A nanobody against a Hyphomicrobiales histidine kinase

The binder covers a patch of a Hyphomicrobiales histidine kinase where glycine-containing loops run beside short helices and strands. The surface mixes aromatic side chains, charged groups and exposed backbone. All structures and effects on binding described here come from a prediction model, not from experiments.

The target, possibly a single domain of the protein: MVAGVSFEAPDLARKVEAMSEAEIDTLPFGVIRLDQNFIIQFYSATESRLSGYGRPIGENFFEISESPQKRALETKICAGLEEGKVDLDIGWRGGKGANLREVRIRVQSAKDGGVWMFFERDEPR

The starting nanobody: QVQLQESGGGLVQAGGSLRLSCAASGTLSSINYVGWYRQAPGKQREWVAGIQKSGSASYADFVKGRFTISRDNAKNTVFLQMNSLKPEDTAVYYCNRPLGPLGGKPDPWGKGTQVTVSS

Backbone model:
């Protein structure tokens, strides 16, 4: 585990950009890198384990995601990209009833275009 | 709630083949993603392959080129064709419907199906 990188850090995108992929894979929260077309460029080991999707590199994040609210999230990110910055911190509720999972999602502009996404789950598996 | 059940494991010599089945109790065509996972003794469960509702498939690096995942909605079954098996493929294999990064809690793991590859 890379010490000192907290999910609460205001500049998470800058921090992970200074890390190797192997170091990012040690973080206790999920990390995904999307390009400007939302194509998955990186999918951390932690996110692979917790989401169960393996490492779906090259897939469109919003096309493979199951959520009735995914298009609203996509719209917010597109708006931020058009404005030149994305910095979202969102409470997210996946599933329903007994299968409900609460996730904190942070989304920040990547240095070279697109976004970094960060996933903190309150119910580890 | 759709339930998934694994079958098709067994003992096979290195270089051999097995086909695992993941039978759905409900309508498979309504399930966006089904993944195959494996767990060897003393190791963490690891992703092997996954298939989207669209038929788009993805594979872990350690099995790419040897395994093929497919889905047959008419049979309500997802298959994992495993060719050129190696002793390091020995594990209990599970199928599961994870819900992805935006989804809820995944279903509980099934009992799995044992694959044993002898040299």
């Amino acid at each position: 585990m890379v010490a000192g990188v907290s999910f609460e850090a205001p500049d998470l995108a800058r921090k992970v950009e200074a890390m190797s992929e192997a170091e990012i894979d040690t973080l206790p929260f999920g990390v995904i890198r999307l390009d400007q077309n939302f194509i998955i460029q990186f999918y951390s080991a932690t996110e692979s384990r917790l989401s169960g999707y393996g490492r779906p590199i090259g897939e469109n994040f919003f096309e493979i995601s199951e959520s009735p609210q995914k298009r609203a999230l996509e719209t917010k990110i597109c708006a931020g990209l058009e404005e030149g910055k994305v910095d979202l911190d969102i409470g997210w509720r996946g599933g329903k009833g007994a299968n409900l999972r609460e996730v904190r999602i942070r989304v920040q502009s990547a240095k070279d275009g697109g976004v970094w996404m960060f996933f903190e789950r309150d119910e580890p598996r | 709630q759709v339930q998934l059940q694994e079958s098709g494991g067994g003992l096979v010599q290195a270089g051999g083949s097995l086909r695992l089945s993941c039978a759905a109790s409900g309508t498979l065509s309504s399930i966006n993603y089904v993944g195959w996972y494996r767990q060897a003794p003393g190791k963490q469960r690891e992703w092997v392959a996954g298939i989207q509702k669209s038929g788009s498939a993805s594979y872990a690096d350690f099995v790419k080129g040897r395994f093929t995942i497919s889905r047959d909605n008419a049979k309500n079954t997802v298959f994992l064709q495993m060719n050129s098996l190696k002793p390091e493929d020995t594990a209990v294999y599970y199928c599961n419907r994870p819900l992805g990064p935006l989804g809820g809690k995944p279903d509980p793991w099934g009992k799995g199906t044992q694959v044993t590859v002898s040299s």

Numbering is sequential along each chain, not by an antibody scheme. At the start, the binder's CDR3 reaches target S51, F61, W92 and N99, while CDR1 meets target Y53 and E66. CDR2 lies against target E59 and I64, and the framework covers target G52 and G54. Each round makes one change to the binder and is compared with the best design so far.

Round 1. L102→D in CDR3 makes the design much less likely to bind, by the model. The leucine sits among target F61, S65, S67, K70, L73 and W92, and its backbone hydrogen-bonds to W92. With aspartate, the model cannot place the binder reliably. Burying a charge in this largely hydrophobic pocket is probably too costly.

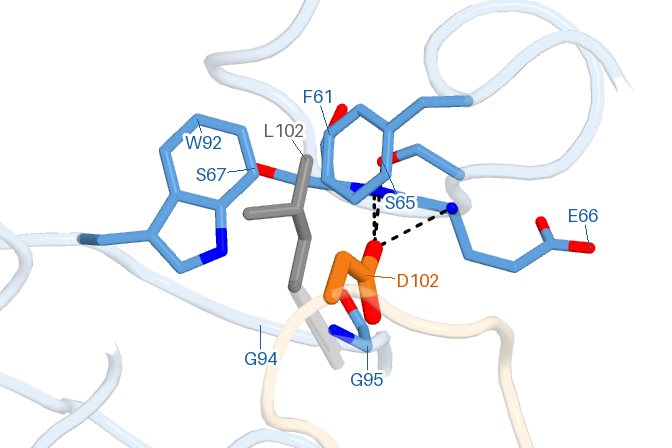
L102→D near target F61, S65 and W92, with the old side chain gray, the new one orange and target residues blue. The close-ups each come from a single predicted structure, whose polar contacts are dashed; a bond that most other predictions lack is treated as absent in the text.

Round 2. With Y33→L in CDR1, predicted binding becomes far less likely. The tyrosine rests against target Y53 and hydrogen-bonds to its backbone, whereas the leucine variant has no dependable placement. Leucine is hydrophobic but offers neither a flat ring nor a hydroxyl, and either could matter here.

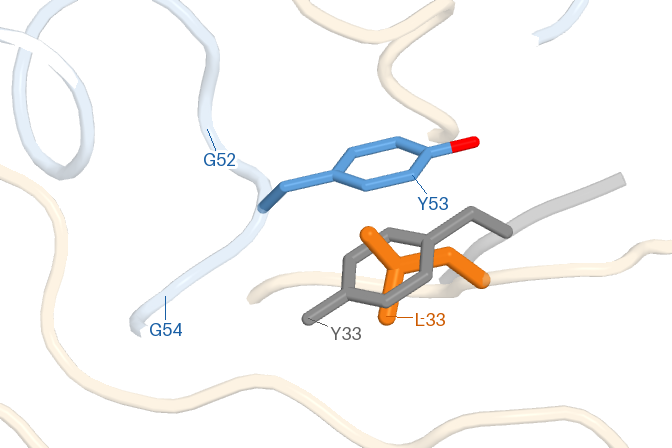
Y33→L beside target G52, Y53 and G54.

Round 3. G104→N in CDR3 leaves the design less likely to bind, by the model. The glycine only grazes target G94, G95, N99 and R101. Asparagine leans on R101, and binder Q52 gains contact with target E59. However, binder P101 leaves target I32 and S51, and binder K105 loses its backbone hydrogen bond to target N99. A side chain here seems to displace the surrounding loop.

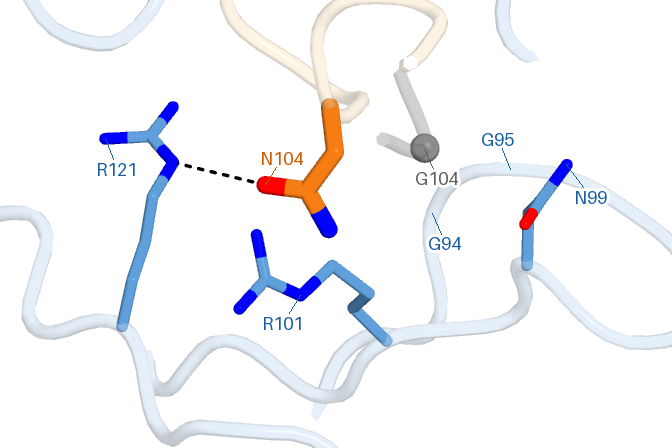
G104→N among target G94, G95, N99 and R101.

Round 4. The model rates P106→Y, also in CDR3, as less likely to bind. Proline just brushes target R101, while tyrosine lies against target G52 and hydrogen-bonds to the backbones of R49 and G52. Binder L99 and P101 gain contacts with target E66 and S65, respectively. In exchange, binder G100 loses its hydrogen bond to target S51, and P101 leaves S51 and Y53. The new contacts may not repay the loss of proline's hold on the loop's shape.

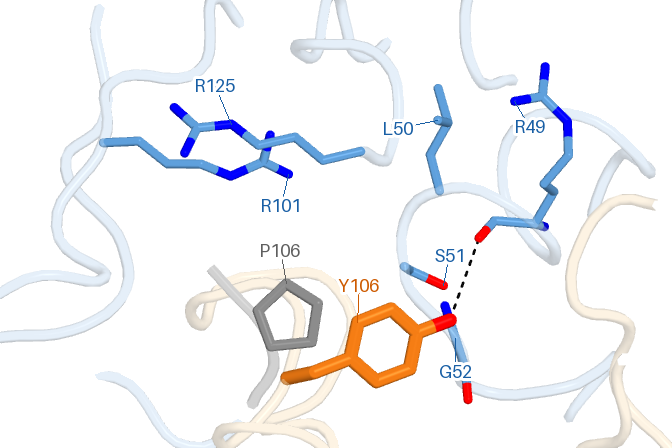
P106→Y near target R49, G52 and R101.

Round 5. L102→N makes binding much less likely, by the model. Leucine's contacts with target F61, L73 and W92 give way to an uncertain placement of the binder. Asparagine is roughly aspartate's size but neutral, so charge alone cannot explain round 1. The pocket appears to need leucine's nonpolar bulk.

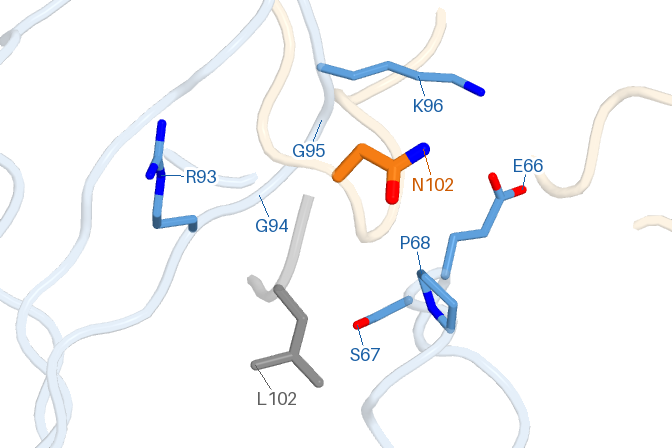
L102→N near target E66, S67 and G94, with the variant laid onto the earlier design's pose.

Round 6. After G103→N in CDR3, the design is predicted to be less likely to bind. Glycine skims target E66, G94, G95 and R101, and asparagine comes no more firmly against target E66, S67, V103 and R121. The backbone hydrogen bonds from binder G100 to target S51 and from binder K105 to target N99 disappear, as does binder P101's contact with S51. The turn may rely on backbone angles that glycine adopts most easily.

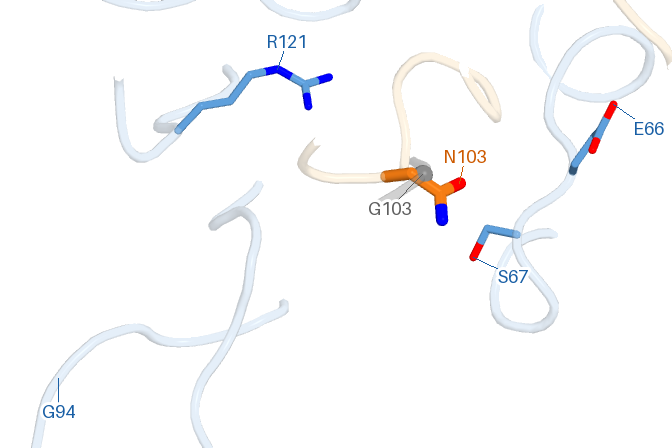
G103→N near target E66, S67, G94 and R121.

Round 7. G104→K gives a design that is far less likely to bind, by the model. Glycine fits lightly against target G94, G95, N99 and R101, but with lysine no trustworthy complex emerges. A long side chain probably crowds the space, and its positive charge near R101 may add to the penalty.

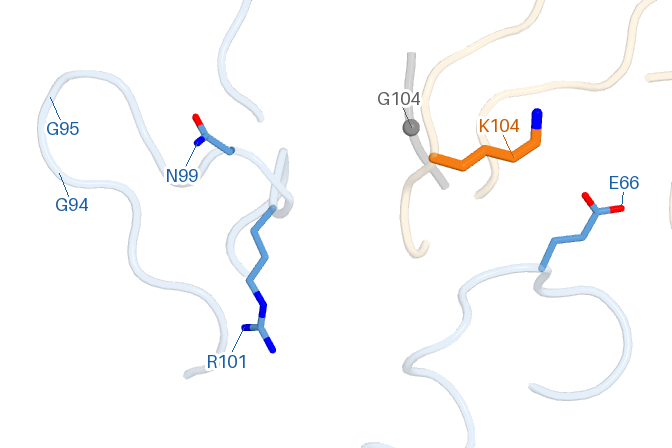
G104→K near target E66, G94, G95, N99 and R101.

Round 8. The modelled likelihood of binding falls sharply with G100→R in CDR3. The glycine makes a backbone-to-backbone hydrogen bond with target S51, and the arginine variant cannot be positioned with confidence. Such a bond brings the two chains close, which plausibly leaves no room for a side chain.

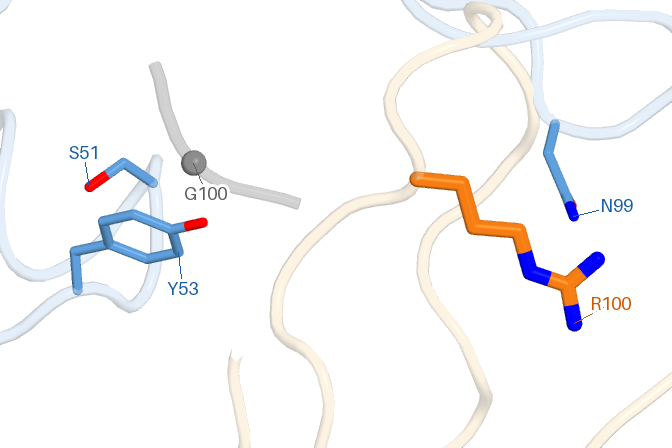
G100→R near target S51, Y53 and N99, with the variant laid onto the earlier design's pose.

Round 9. D107→N in CDR3 makes the design more likely to bind, by the model. Aspartate grazes target N99, and asparagine makes no lasting contact with the target. Binder Y37 also stops resting on target G52, and binder L102 on target S67. These contacts do not explain the gain, though removing a negative charge might help the loop. This becomes the best design so far, and N107 is carried forward.

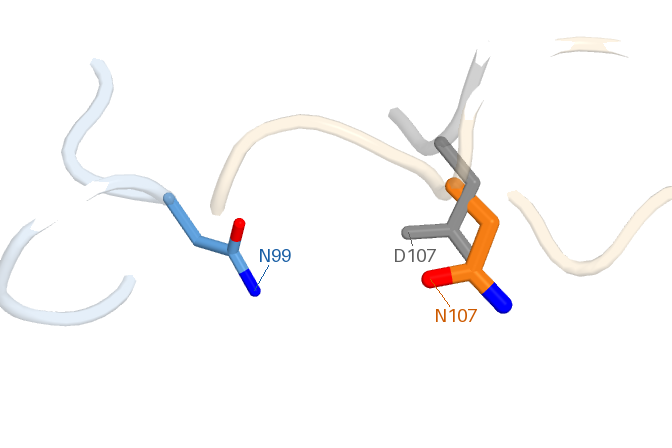
D107→N near target N99.

Round 10. With L102→V, the design is much less likely to bind, by the model. Valine keeps target F61 and W92 and picks up V103 and F119, but loses S65, K70, L73 and the backbone hydrogen bond to W92. Binder P101 shifts from target I32 toward Y43, I64 and S65. Binder N32 loses its backbone bond to target E66, and binder Q52 leaves target I64. Hydrophobicity alone seems insufficient, as the shorter valine seats the loop differently.

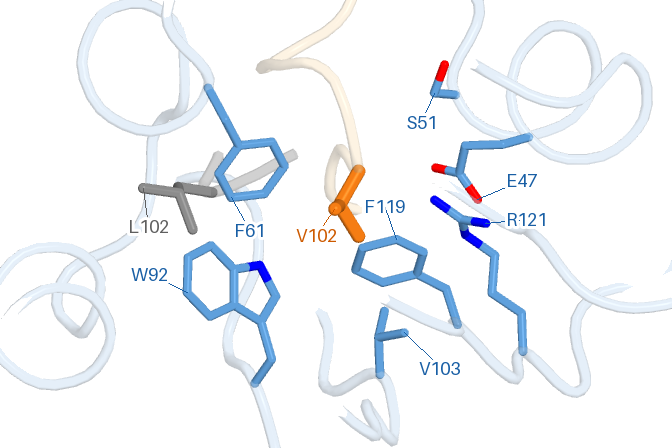
L102→V among target F61, W92, V103 and F119, with the old binder laid onto the new pose.

Round 11. The model finds S58→N in CDR2 more likely to bind. Serine has no consistent contact with the target, while asparagine lightly meets the loop of target R55, P56, I57 and E59. The longer polar side chain may suit this rim, although such faint contact is only a tentative explanation. The best design so far now carries N58 and N107.

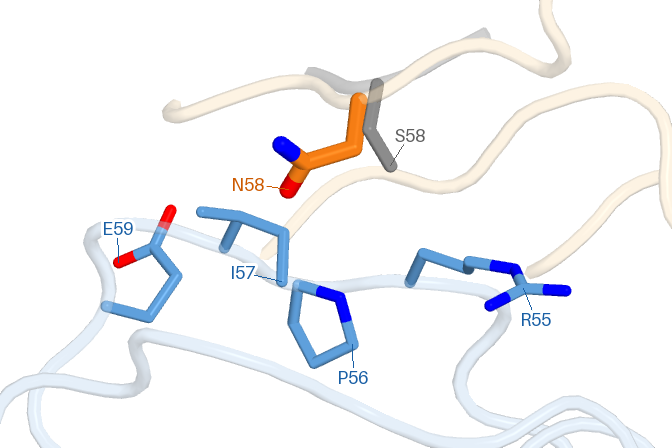
S58→N beside target R55, P56, I57 and E59.

Round 12. P106→D leaves the design less likely to bind, by the model. In the current complex proline brushes target N99, whereas aspartate makes no persistent contact. Binder K105 loses a backbone hydrogen bond to N99, and binder P101 leaves target Y43. Since tyrosine also lowers the prediction here, proline's rigidity is a plausible common factor.

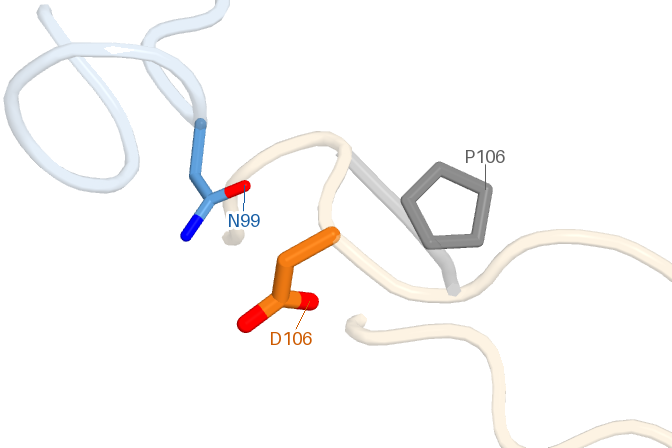
P106→D near target N99, with the old binder laid onto the new pose.

Round 13. G104→N, now alongside N58 and N107, makes predicted binding less likely. Glycine's light contacts around target G94 and N99 are exchanged for asparagine resting on target V103. Binder L102 regains target S67, but binder P101 loses target I32, Y43 and S51. Asparagine finds a different partner than in round 3, yet again appears to disturb the loop.

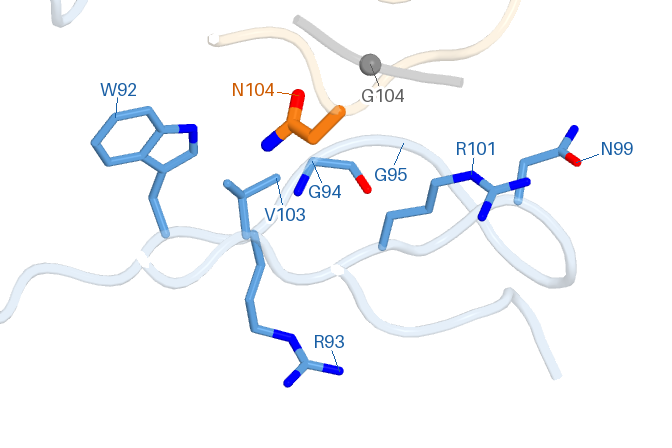
G104→N near target G94, N99, R101 and V103.

Round 14. On the same background, L102→V is far less likely to bind, by the model. Valine contacts target F61, W92 and F119, without leucine's reach to S65, K70 and L73 or its backbone bond to W92. Binder P101 gains target I64 and S65, and binder Y37 regains target G52. Hydrogen bonds from binder N32 to target I64 and E66 are lost, along with the one from binder G100 to target S51. As in round 10, the pocket residue seems to influence how CDR1 sits.

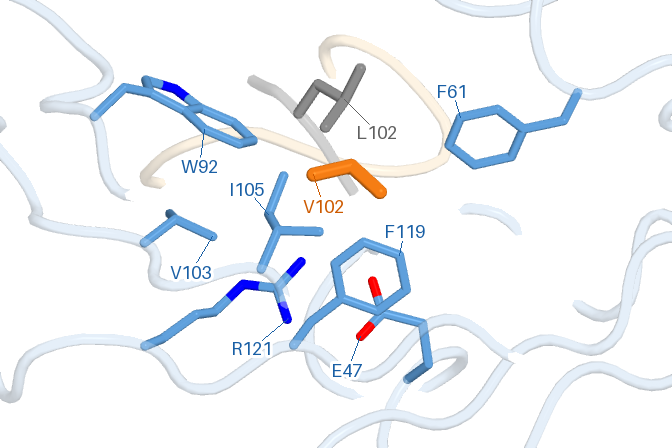
L102→V among target F61, W92, I105 and F119.

Round 15. With G104→S, the model judges binding less likely. Serine trades glycine's light contacts for a faint one with target E102. Binder N32 and N58 gain hydrogen bonds to the backbones of target E63 and Y53, respectively, and binder L102 meets target S67. Binder P101 again leaves target I32, Y43 and S51. Even a small side chain appears to shift this turn.

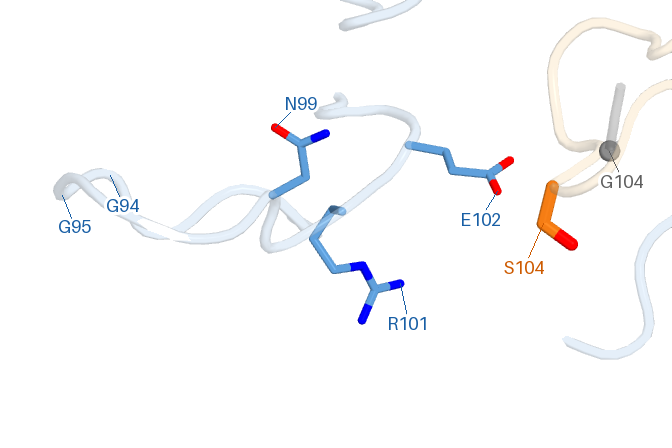
G104→S near target G94, G95, N99, R101 and E102.

Round 16. G100→V makes the design much less likely to bind, by the model. In place of glycine's backbone pairing with target S51, there is no reliable arrangement of the two proteins. Compact, nonpolar valine shares the fate of long, charged arginine, which points to limited space or a need for glycine's flexibility.

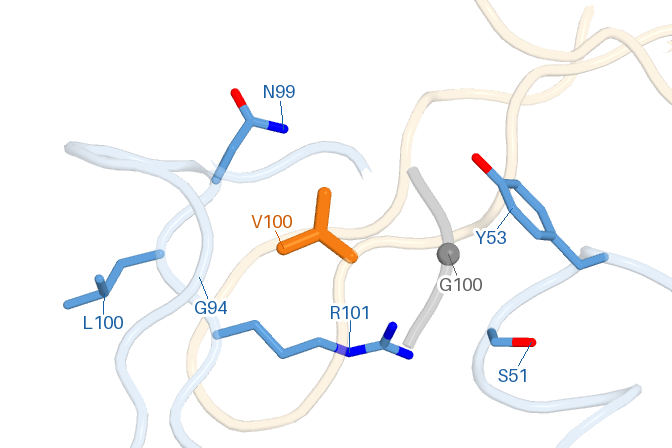
G100→V near target S51, Y53 and N99, with the variant laid onto the earlier design's pose.

Round 17. Under Y33→K, predicted binding is far less likely. Like tyrosine, lysine lies against target Y53 and hydrogen-bonds to its backbone. Neighbouring binder N32 gains a hydrogen bond to target E66 but loses its backbone bond to that residue and its bond to target I64. Binder Q52 also leaves I64. Taken with round 2, this suggests that the rigid aromatic ring matters beyond simply reaching Y53.

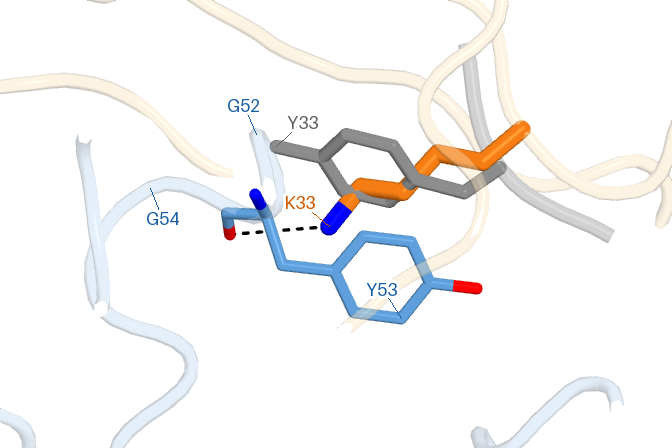
Y33→K beside target G52, Y53 and G54.

Round 18. L99→G in CDR3 makes the design more likely to bind, by the model. Leucine and glycine both only skim target S51, Y53 and E66, and binder P101 loses contact with target Y43 and S51. The contacts do not account for the gain, though dropping a little-used side chain may let the loop relax. They also show that P101 leaving S51 need not be harmful in itself. G99 is kept.

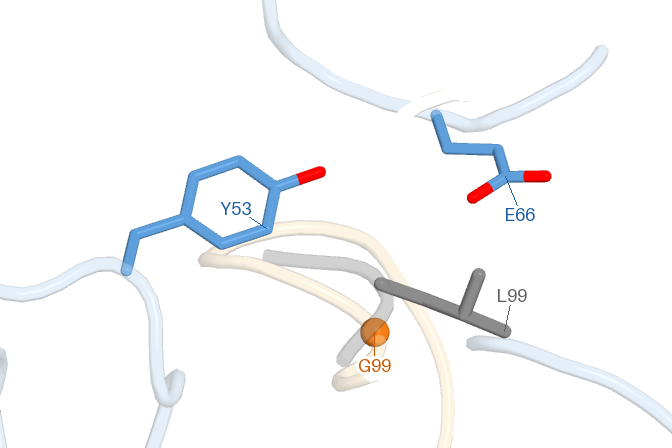
L99→G near target Y53 and E66.

The best design overall combines S58→N, L99→G and D107→N. By the model, it is much more likely to bind than the starting nanobody, and its interface is predicted with confidence.

The final sequence: QVQLQESGGGLVQAGGSLRLSCAASGTLSSINYVGWYRQAPGKQREWVAGIQKSGSANYADFVKGRFTISRDNAKNTVFLQMNSLKPEDTAVYYCNRPGGPLGGKPNPWGKGTQVTVSS

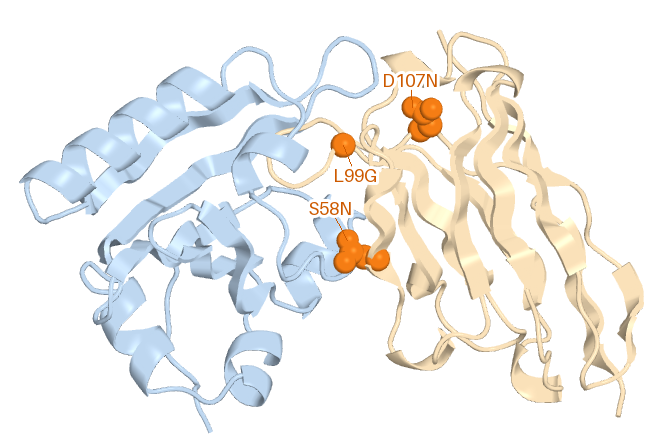
The whole final complex, with the target pale blue, the binder pale orange and side chains that differ from the start as orange spheres.

The predictions favor a binder that fills the pocket of target F61, L73 and W92 with leucine at position 102, and sets a tyrosine at position 33 against target Y53. Shorter or polar residues at 102 are strongly disfavored, as are leucine and lysine at 33. The favored CDR3 keeps glycine at 100, 103 and 104 and proline at 106, probably to preserve backbone hydrogen bonds with target S51 and N99.

In the final model, binder P101 also rests on target Y53, F61 and F119, binder N32 hydrogen-bonds to target Y53 and I64, and binder R97 forms a salt bridge with target E66. None of these binder positions is varied, so their individual worth is unknown.

The predicted gains come from positions with little direct contact: asparagine at 58 and 107, and glycine at 99. The predictions favor adjusting such positions and avoiding side chains on the CDR3 glycines, where a new contact can come at the expense of existing ones.